# Side-chain replacements in a minibinder against a Fur family regulator

The target was a bacterial Fur family transcriptional regulator.

Target sequence: MMTTLDDARRCLRDAGLRVTASRVAVYRLLCDAQRPLSHQDTVDALTDQPWNRSTLYRNLIDLADSGLANRTVIGGVARFELVGRDNSCTDHPHFVCTLCGEVTHLDGVLVRVEGHPVPLAVASGTFEAQLRGECDRCAALVSQN

Starting binder sequence: SESMVQRMKRYLKEKEGKTDTQIEQFFLFLDVDYGLDDDGIVELVKSPAFYQKLASEMSDGEQKYLKKYVSMLNKFMAQQ

In silico complex, binder last:
């Protein structure tokens, strides 16, 4: 479902951000994304647009600084997704492929920590969980060789 | 009853194969970043002098973007 132009302009303004065409484009891209996007993912998605890499990166950083997006570093790469997409770190872990670096948001997957005394953040569910392994595509390619 | 800008948008979609998102984004760029209303958009396409004046305020990437879409819209205008 595509976020309307008016909705994007309103959300940006309410967050205290000046509305520009490049910022609207990045915001709408994150709204439609099925996963957290890196800077390079954003560049690749907006190739028909006039903005250079640094403008797009600035927009991602501004969205994160304003609280509209979460910035998460996974495998040394910053990735961005909109806040409030029914996306809880305790409820929706990320799967990171150790070979290709692809990040998948595991919708409907719950991570439960069992056992020994743990830090308060773990006990209260204010932690981020990442699952690391070989994705199905990479595993298939390895078996073919 | 369909405005000239609405006809431009329909041309871009039907004859140039642009998606609704691409069309919306281009006209948003003219509106928000450069302050053009519908009359200004028509002038941009019809007047080389206005085009050159506006383009002089743009980055190299923006000028390329503008040239791409305006060249398509010039083809549309030639058919009117």

Nothing was measured in a lab: every structure and outcome here is a computer prediction.

## F50K

In silico, the F50K mutant's affinity improved over that of the starting design. Neither phenylalanine nor lysine at this position in binder helix 4 touched the target consistently, so contacts did not explain the gain. The mutant became the parent, the best design so far and the basis for further replacements.

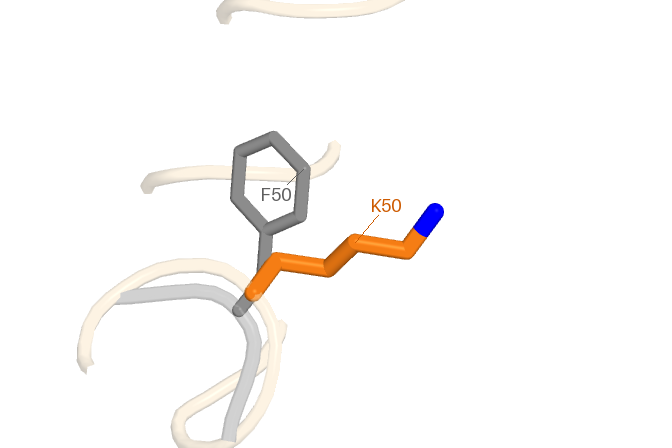
F50K, with the old side chain gray and the new one orange; target residues, blue in the close-ups, are too distant to appear. Here and below, any dashes link polar atoms that lie close in one sampled model; the discussion ignores those that don't recur across predictions.

## Q25I/F29L

Q25I/F29L was predicted to be a far better binder than the parent. In binder helix 2, Gln25 had hydrogen-bonded to the backbone of target Ala21 and touched Trp51. Ile25 gave up that bond and lay against target Gln49 and Trp51, while Leu29 kept phenylalanine's contact with Ala21. Binder Lys18 gained a salt bridge to target Asp48, and binder Gln22 moved its hydrogen bond from Asp48 to Thr47.

Compact nonpolar side chains may have seated the helix better, though neither replacement could be credited alone. Both were carried forward.

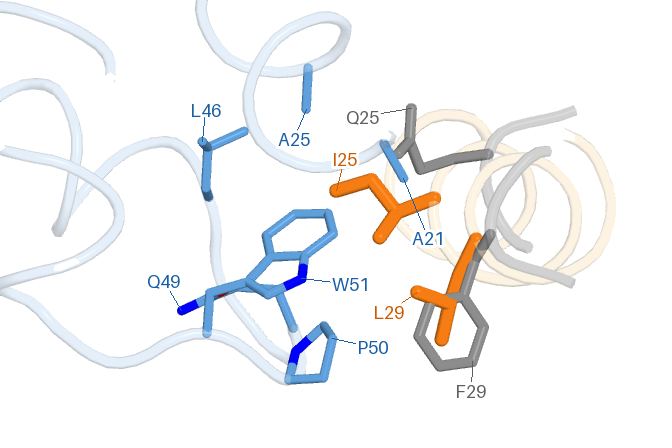
Q25I/F29L near target Ala21, Gln49 and Trp51.

## K18M/D20K/Q52K

When K18M/D20K/Q52K was compared with the parent, its predicted binding was judged far worse. Methionine at binder loop position 18 could not maintain lysine's salt bridge to target Asp48. Binder positions 20 and 52 made no lasting contact before or after. The lost charge pair may have contributed, but Leu28 and Val32 also shed some packing.

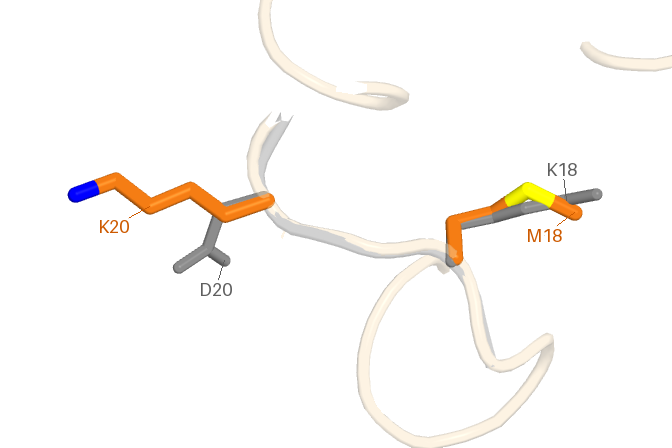
K18M/D20K, with the old binder overlaid on the new pose and no target residue close enough to draw.

## K18L/L28F/L29F

The K18L/L28F/L29F replacements greatly reduced predicted affinity. Leu18 lost the salt bridge to target Asp48. In helix 2, Leu28 had touched target Leu5, Ala21, Val24 and Ala25, and Phe28 kept all but Ala25. Phe29 still met Ala21, but binder Ile25 lost target Trp51. Either the missing charge or the added bulk could have been responsible.

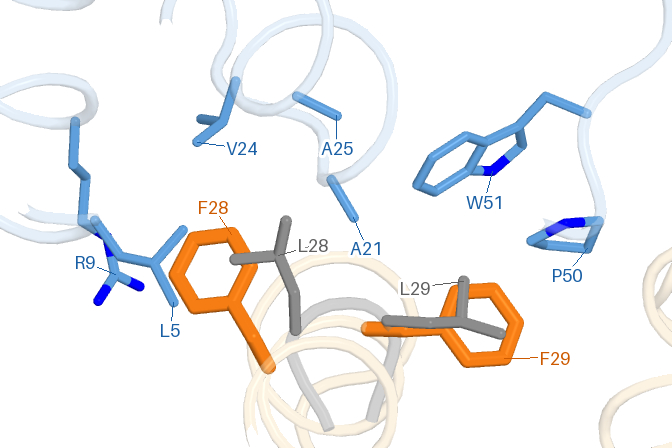
L28F/L29F near target Leu5, Ala21, Val24 and Ala25.

## I25M/L28F/L29F

In silico, the I25M/L28F/L29F mutant's affinity was on par with the parent's, and the parent was retained. Met25 touched target Ala25 instead of Gln49 and Trp51, while the phenylalanines packed as in the previous mutant.

Both rings could therefore be tolerated, perhaps helped by methionine's flexibility. Binder Lys18 lost its salt bridge here too, so that bridge was not indispensable.

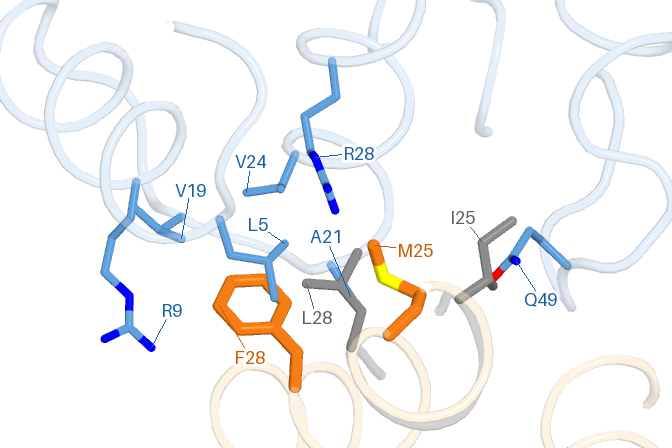
I25M/L28F near target Leu5, Ala21, Val24 and Gln49.

## L28Y

L28Y was predicted to be a worse binder than the parent. Tyr28 kept leucine's contacts with target Leu5, Ala21 and Val24 but lost Ala25. Phenylalanine had done the same in a mutant that matched the parent, so tyrosine's hydroxyl may have been an additional burden on this nonpolar patch.

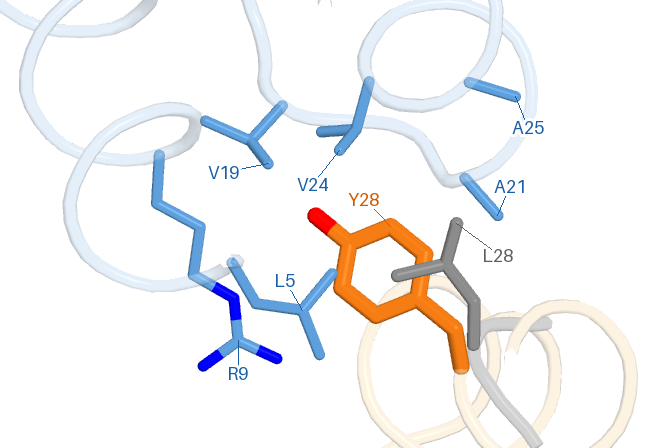
L28Y beside target Leu5, Ala21, Val24 and Ala25.

## D33F

Against the parent, D33F's computed binding was judged far worse. Asp33, in binder helix 2, had rested against target Ala21 and hydrogen-bonded to its backbone. With phenylalanine, the model could not place the binder reliably. A bulky ring unable to make that bond probably suited the site poorly.

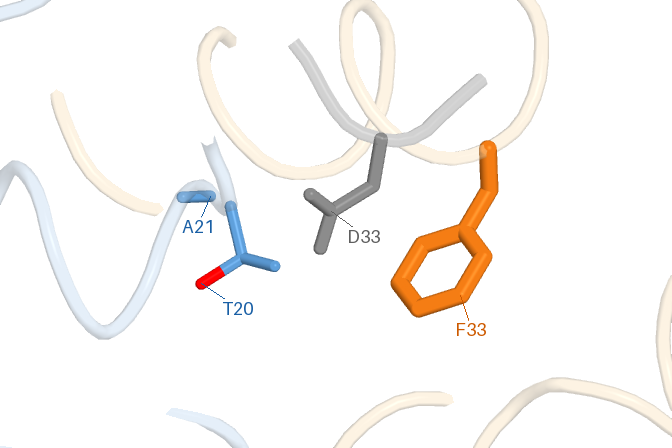
D33F overlaid on the parent's pose, beside target Thr20 and Ala21.

## L28I/Y69F

The L28I/Y69F replacements sharply lowered predicted affinity. Ile28, which branches closer to the backbone than leucine, reached only target Ala21 and Val24, losing Leu5 and Ala25. In binder helix 5, Tyr69 had hydrogen-bonded to target Asp48, whereas Phe69, lacking the hydroxyl, made no stable contact. Binder Gln22 also lost target Thr47 and Asp48. Either replacement could have caused the decline.

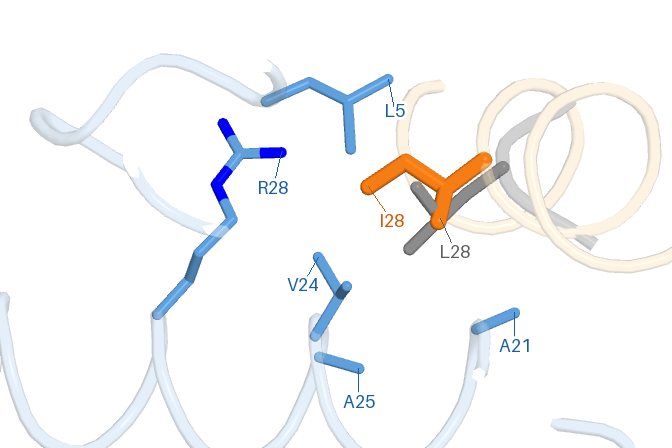
L28I near target Leu5, Ala21, Val24 and Ala25.

## K18R/L29Y/K68Y

In silico, the K18R/L29Y/K68Y mutant's affinity fell far below the parent's. Binder Lys18 and Lys68, the latter in helix 5, had both formed salt bridges with target Asp48, and Leu29 had touched target Ala21. The mutant had no dependable binding pose. Arginine preserved a positive charge, so the charge lost at 68 or the polar ring at 29 seemed likelier causes, though neither was isolated.

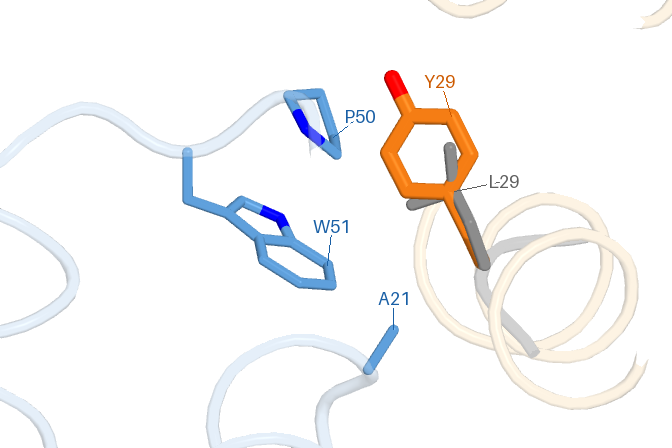
L29Y near target Ala21, Pro50 and Trp51.

## L29M/E62W

L29M/E62W was predicted to bind far more weakly than the parent. In binder helix 5, Trp62 packed against target Pro50 and Trp51, which Glu62 had only grazed. Met29, however, nearly lost leucine's contact with target Ala21, and binder Lys18, Gln22 and Leu28 each lost an interaction. The large ring may have gained its contacts by shifting the rest of the binder.

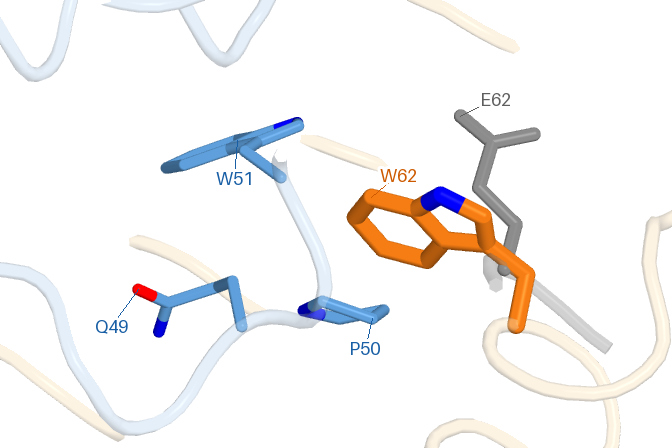
E62W beside target Gln49, Pro50 and Trp51.

## E24K/D31N/D33F

Predicted binding of E24K/D31N/D33F was judged far worse than the parent's. In binder helix 2, Glu24 and Asp31 had formed salt bridges with target Arg28 and Arg9, respectively. The replacements reversed one charge, neutralized the other and removed Asp33's backbone bond. No reliable complex emerged, but D33F alone had already had that effect, so the cost of losing the bridges remained unknown.

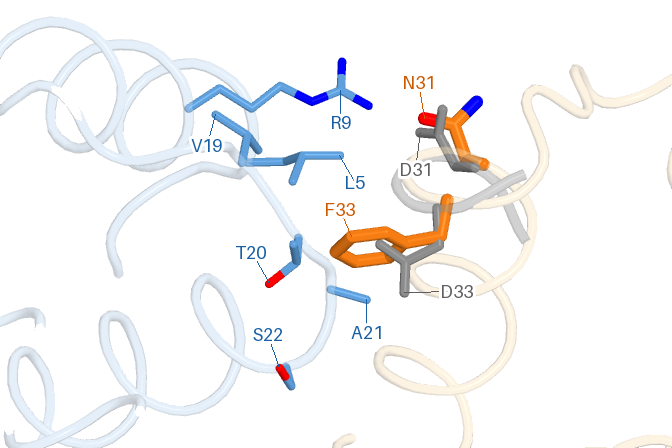
D31N/D33F overlaid on the parent's pose, near target Arg9, Thr20 and Ala21.

## E16H/G61S/Q63A

The E16H/G61S/Q63A replacements enhanced predicted affinity. In binder helix 5, Gly61 had only brushed target Pro50, whereas Ser61 hydrogen-bonded to its backbone. Binder positions 16 (helix 1) and 63 (helix 5) had no persistent contact with either side chain. Serine's small hydroxyl offered the simplest explanation, although it was not tested alone. All three replacements entered the new parent.

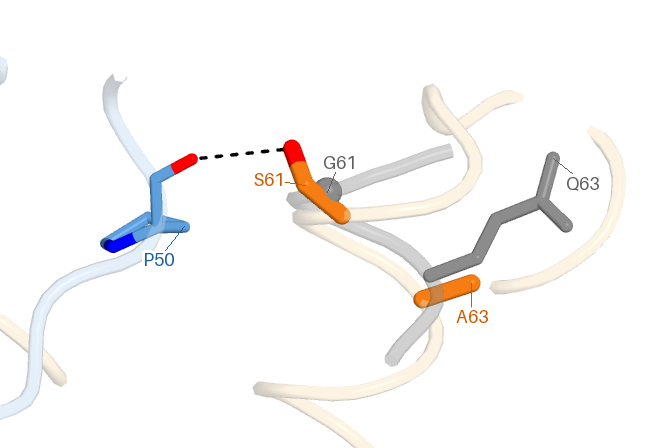
G61S/Q63A near target Pro50.

## E24D/I25M

In silico, the E24D/I25M mutant's affinity declined relative to the new parent's. The shorter Asp24 kept the salt bridge to target Arg28 but lost glutamate's packing against it. Met25 retained isoleucine's contacts with target Gln49 and Trp51 and added Leu46. Since methionine had been tolerated in another combination, the shortened acid was a plausible but unproven cause.

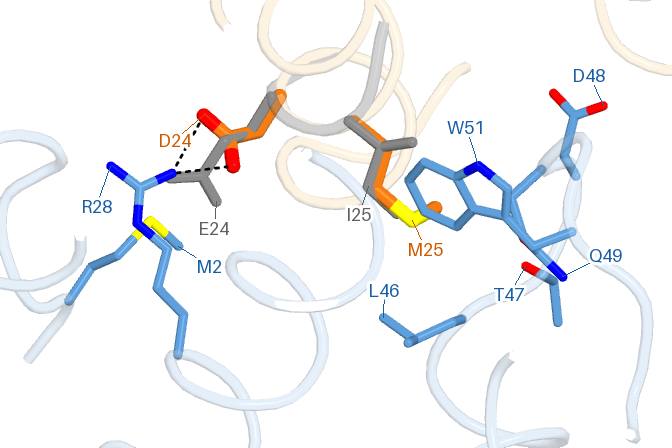
E24D/I25M near target Arg28, Leu46, Gln49 and Trp51.

## V32A/D33N

V32A/D33N was predicted to be a much poorer binder than the parent. In binder helix 2, Val32 had covered target Leu5, Val19, Thr20 and Ala21, but the smaller alanine reached only the last two. Asn33 kept the bond to the Ala21 backbone and packed against Thr20. That bond was thus insufficient by itself; the lost nonpolar surface, aspartate's charge or both probably mattered.

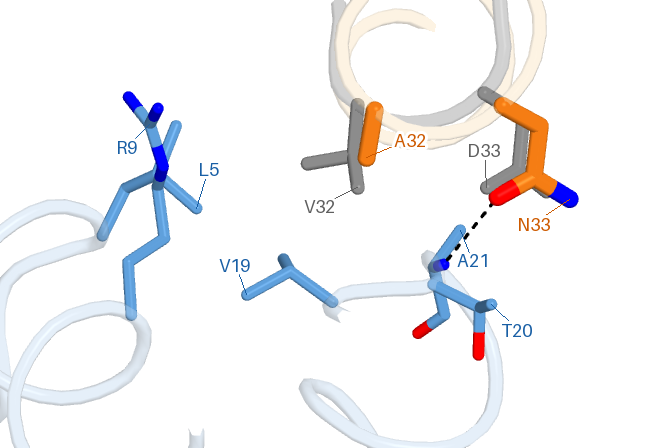
V32A/D33N near target Leu5, Val19, Thr20 and Ala21.

## L28N/Y65I/K68R

Compared with the parent, L28N/Y65I/K68R was judged far worse in modelled binding. Leu28 had covered the target's nonpolar patch, Tyr65 in helix 5 had lain against target Gln49 and Pro50, and Lys68 had paired with target Asp48. The mutant's placement was too uncertain to assign contacts. Polar asparagine on a nonpolar surface was one likely problem, and losing the tyrosine ring was another.

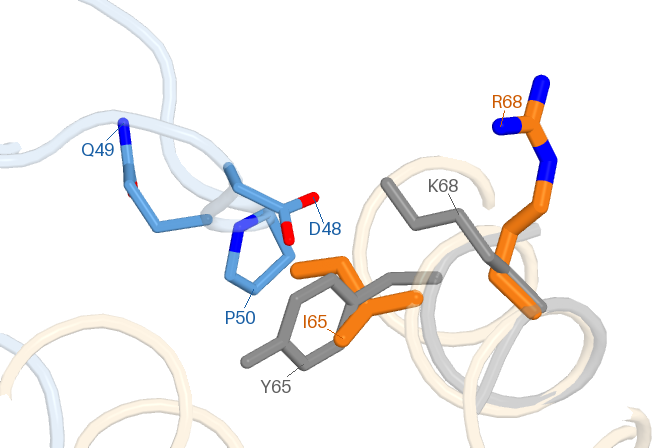
Y65I/K68R overlaid on the parent's pose, beside target Asp48, Gln49 and Pro50.

## Q22R/Y69K

The Q22R/Y69K replacements strongly reduced predicted affinity. In binder helix 2, Arg22 exchanged glutamine's hydrogen bond to target Thr47 for a salt bridge to Asp48. Lys69 scarcely reached Asp48, to which tyrosine had hydrogen-bonded. The salt bridges of binder Glu24 and Lys68 also disappeared. With Lys18 and Lys68 already nearby, two more positive charges may have crowded a single carboxylate.

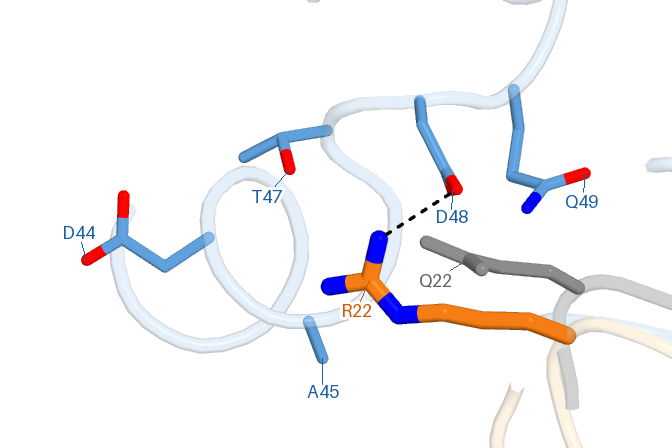
Q22R near target Thr47, Asp48 and Gln49.

## D33M

In silico, the D33M mutant's affinity dropped far below the parent's. Aspartate's bond to the target Ala21 backbone was no longer available, and no trustworthy pose was found. Flexible methionine fared like rigid phenylalanine, suggesting that this site needed a short polar group.

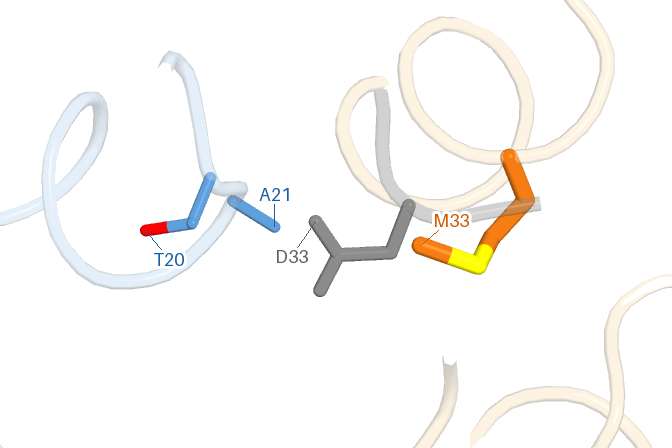
D33M overlaid on the parent's pose, beside target Thr20 and Ala21.

## The final design and the target's preferences

The best design combined F50K, Q25I/F29L and E16H/G61S/Q63A. It had a confidently modelled interface and was predicted to bind far better than the start.

Final binder sequence: SESMVQRMKRYLKEKHGKTDTQIEIFFLLLDVDYGLDDDGIVELVKSPAKYQKLASEMSDSEAKYLKKYVSMLNKFMAQQ

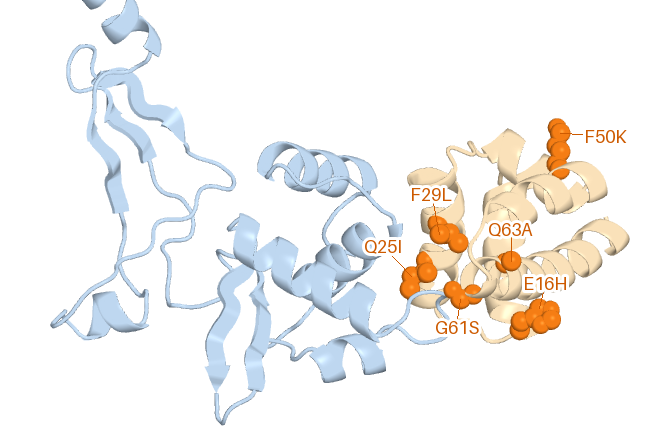
The final complex, with the target pale blue, the binder pale orange and side chains that differ from the start as orange spheres.

Along binder helix 2, the predictions favored aliphatic side chains: Leu28, Leu29 and Val32 over the target surface around Leu5, Val19, Ala21 and Val24, and Ile25 against target Trp51. Beside them, they favored Asp33 at the target Ala21 backbone, with Glu24 and Asp31 facing target Arg28 and Arg9.

At the target's Thr47–Trp51 loop, they favored a mixture of charged and hydrogen-bonding groups. Binder Lys18, Lys68 and Tyr69 engaged Asp48, Gln22 bonded to Thr47, and Tyr65 and the small Ser61 met Pro50.

The clearest things to avoid, from single replacements, were large nonpolar residues at binder position 33 and tyrosine at 28. Combined replacements also argued, less firmly, against shrinking Val32, shortening Glu24, removing the Tyr69 hydroxyl, placing tryptophan at 62 or adding more positive charge around target Asp48.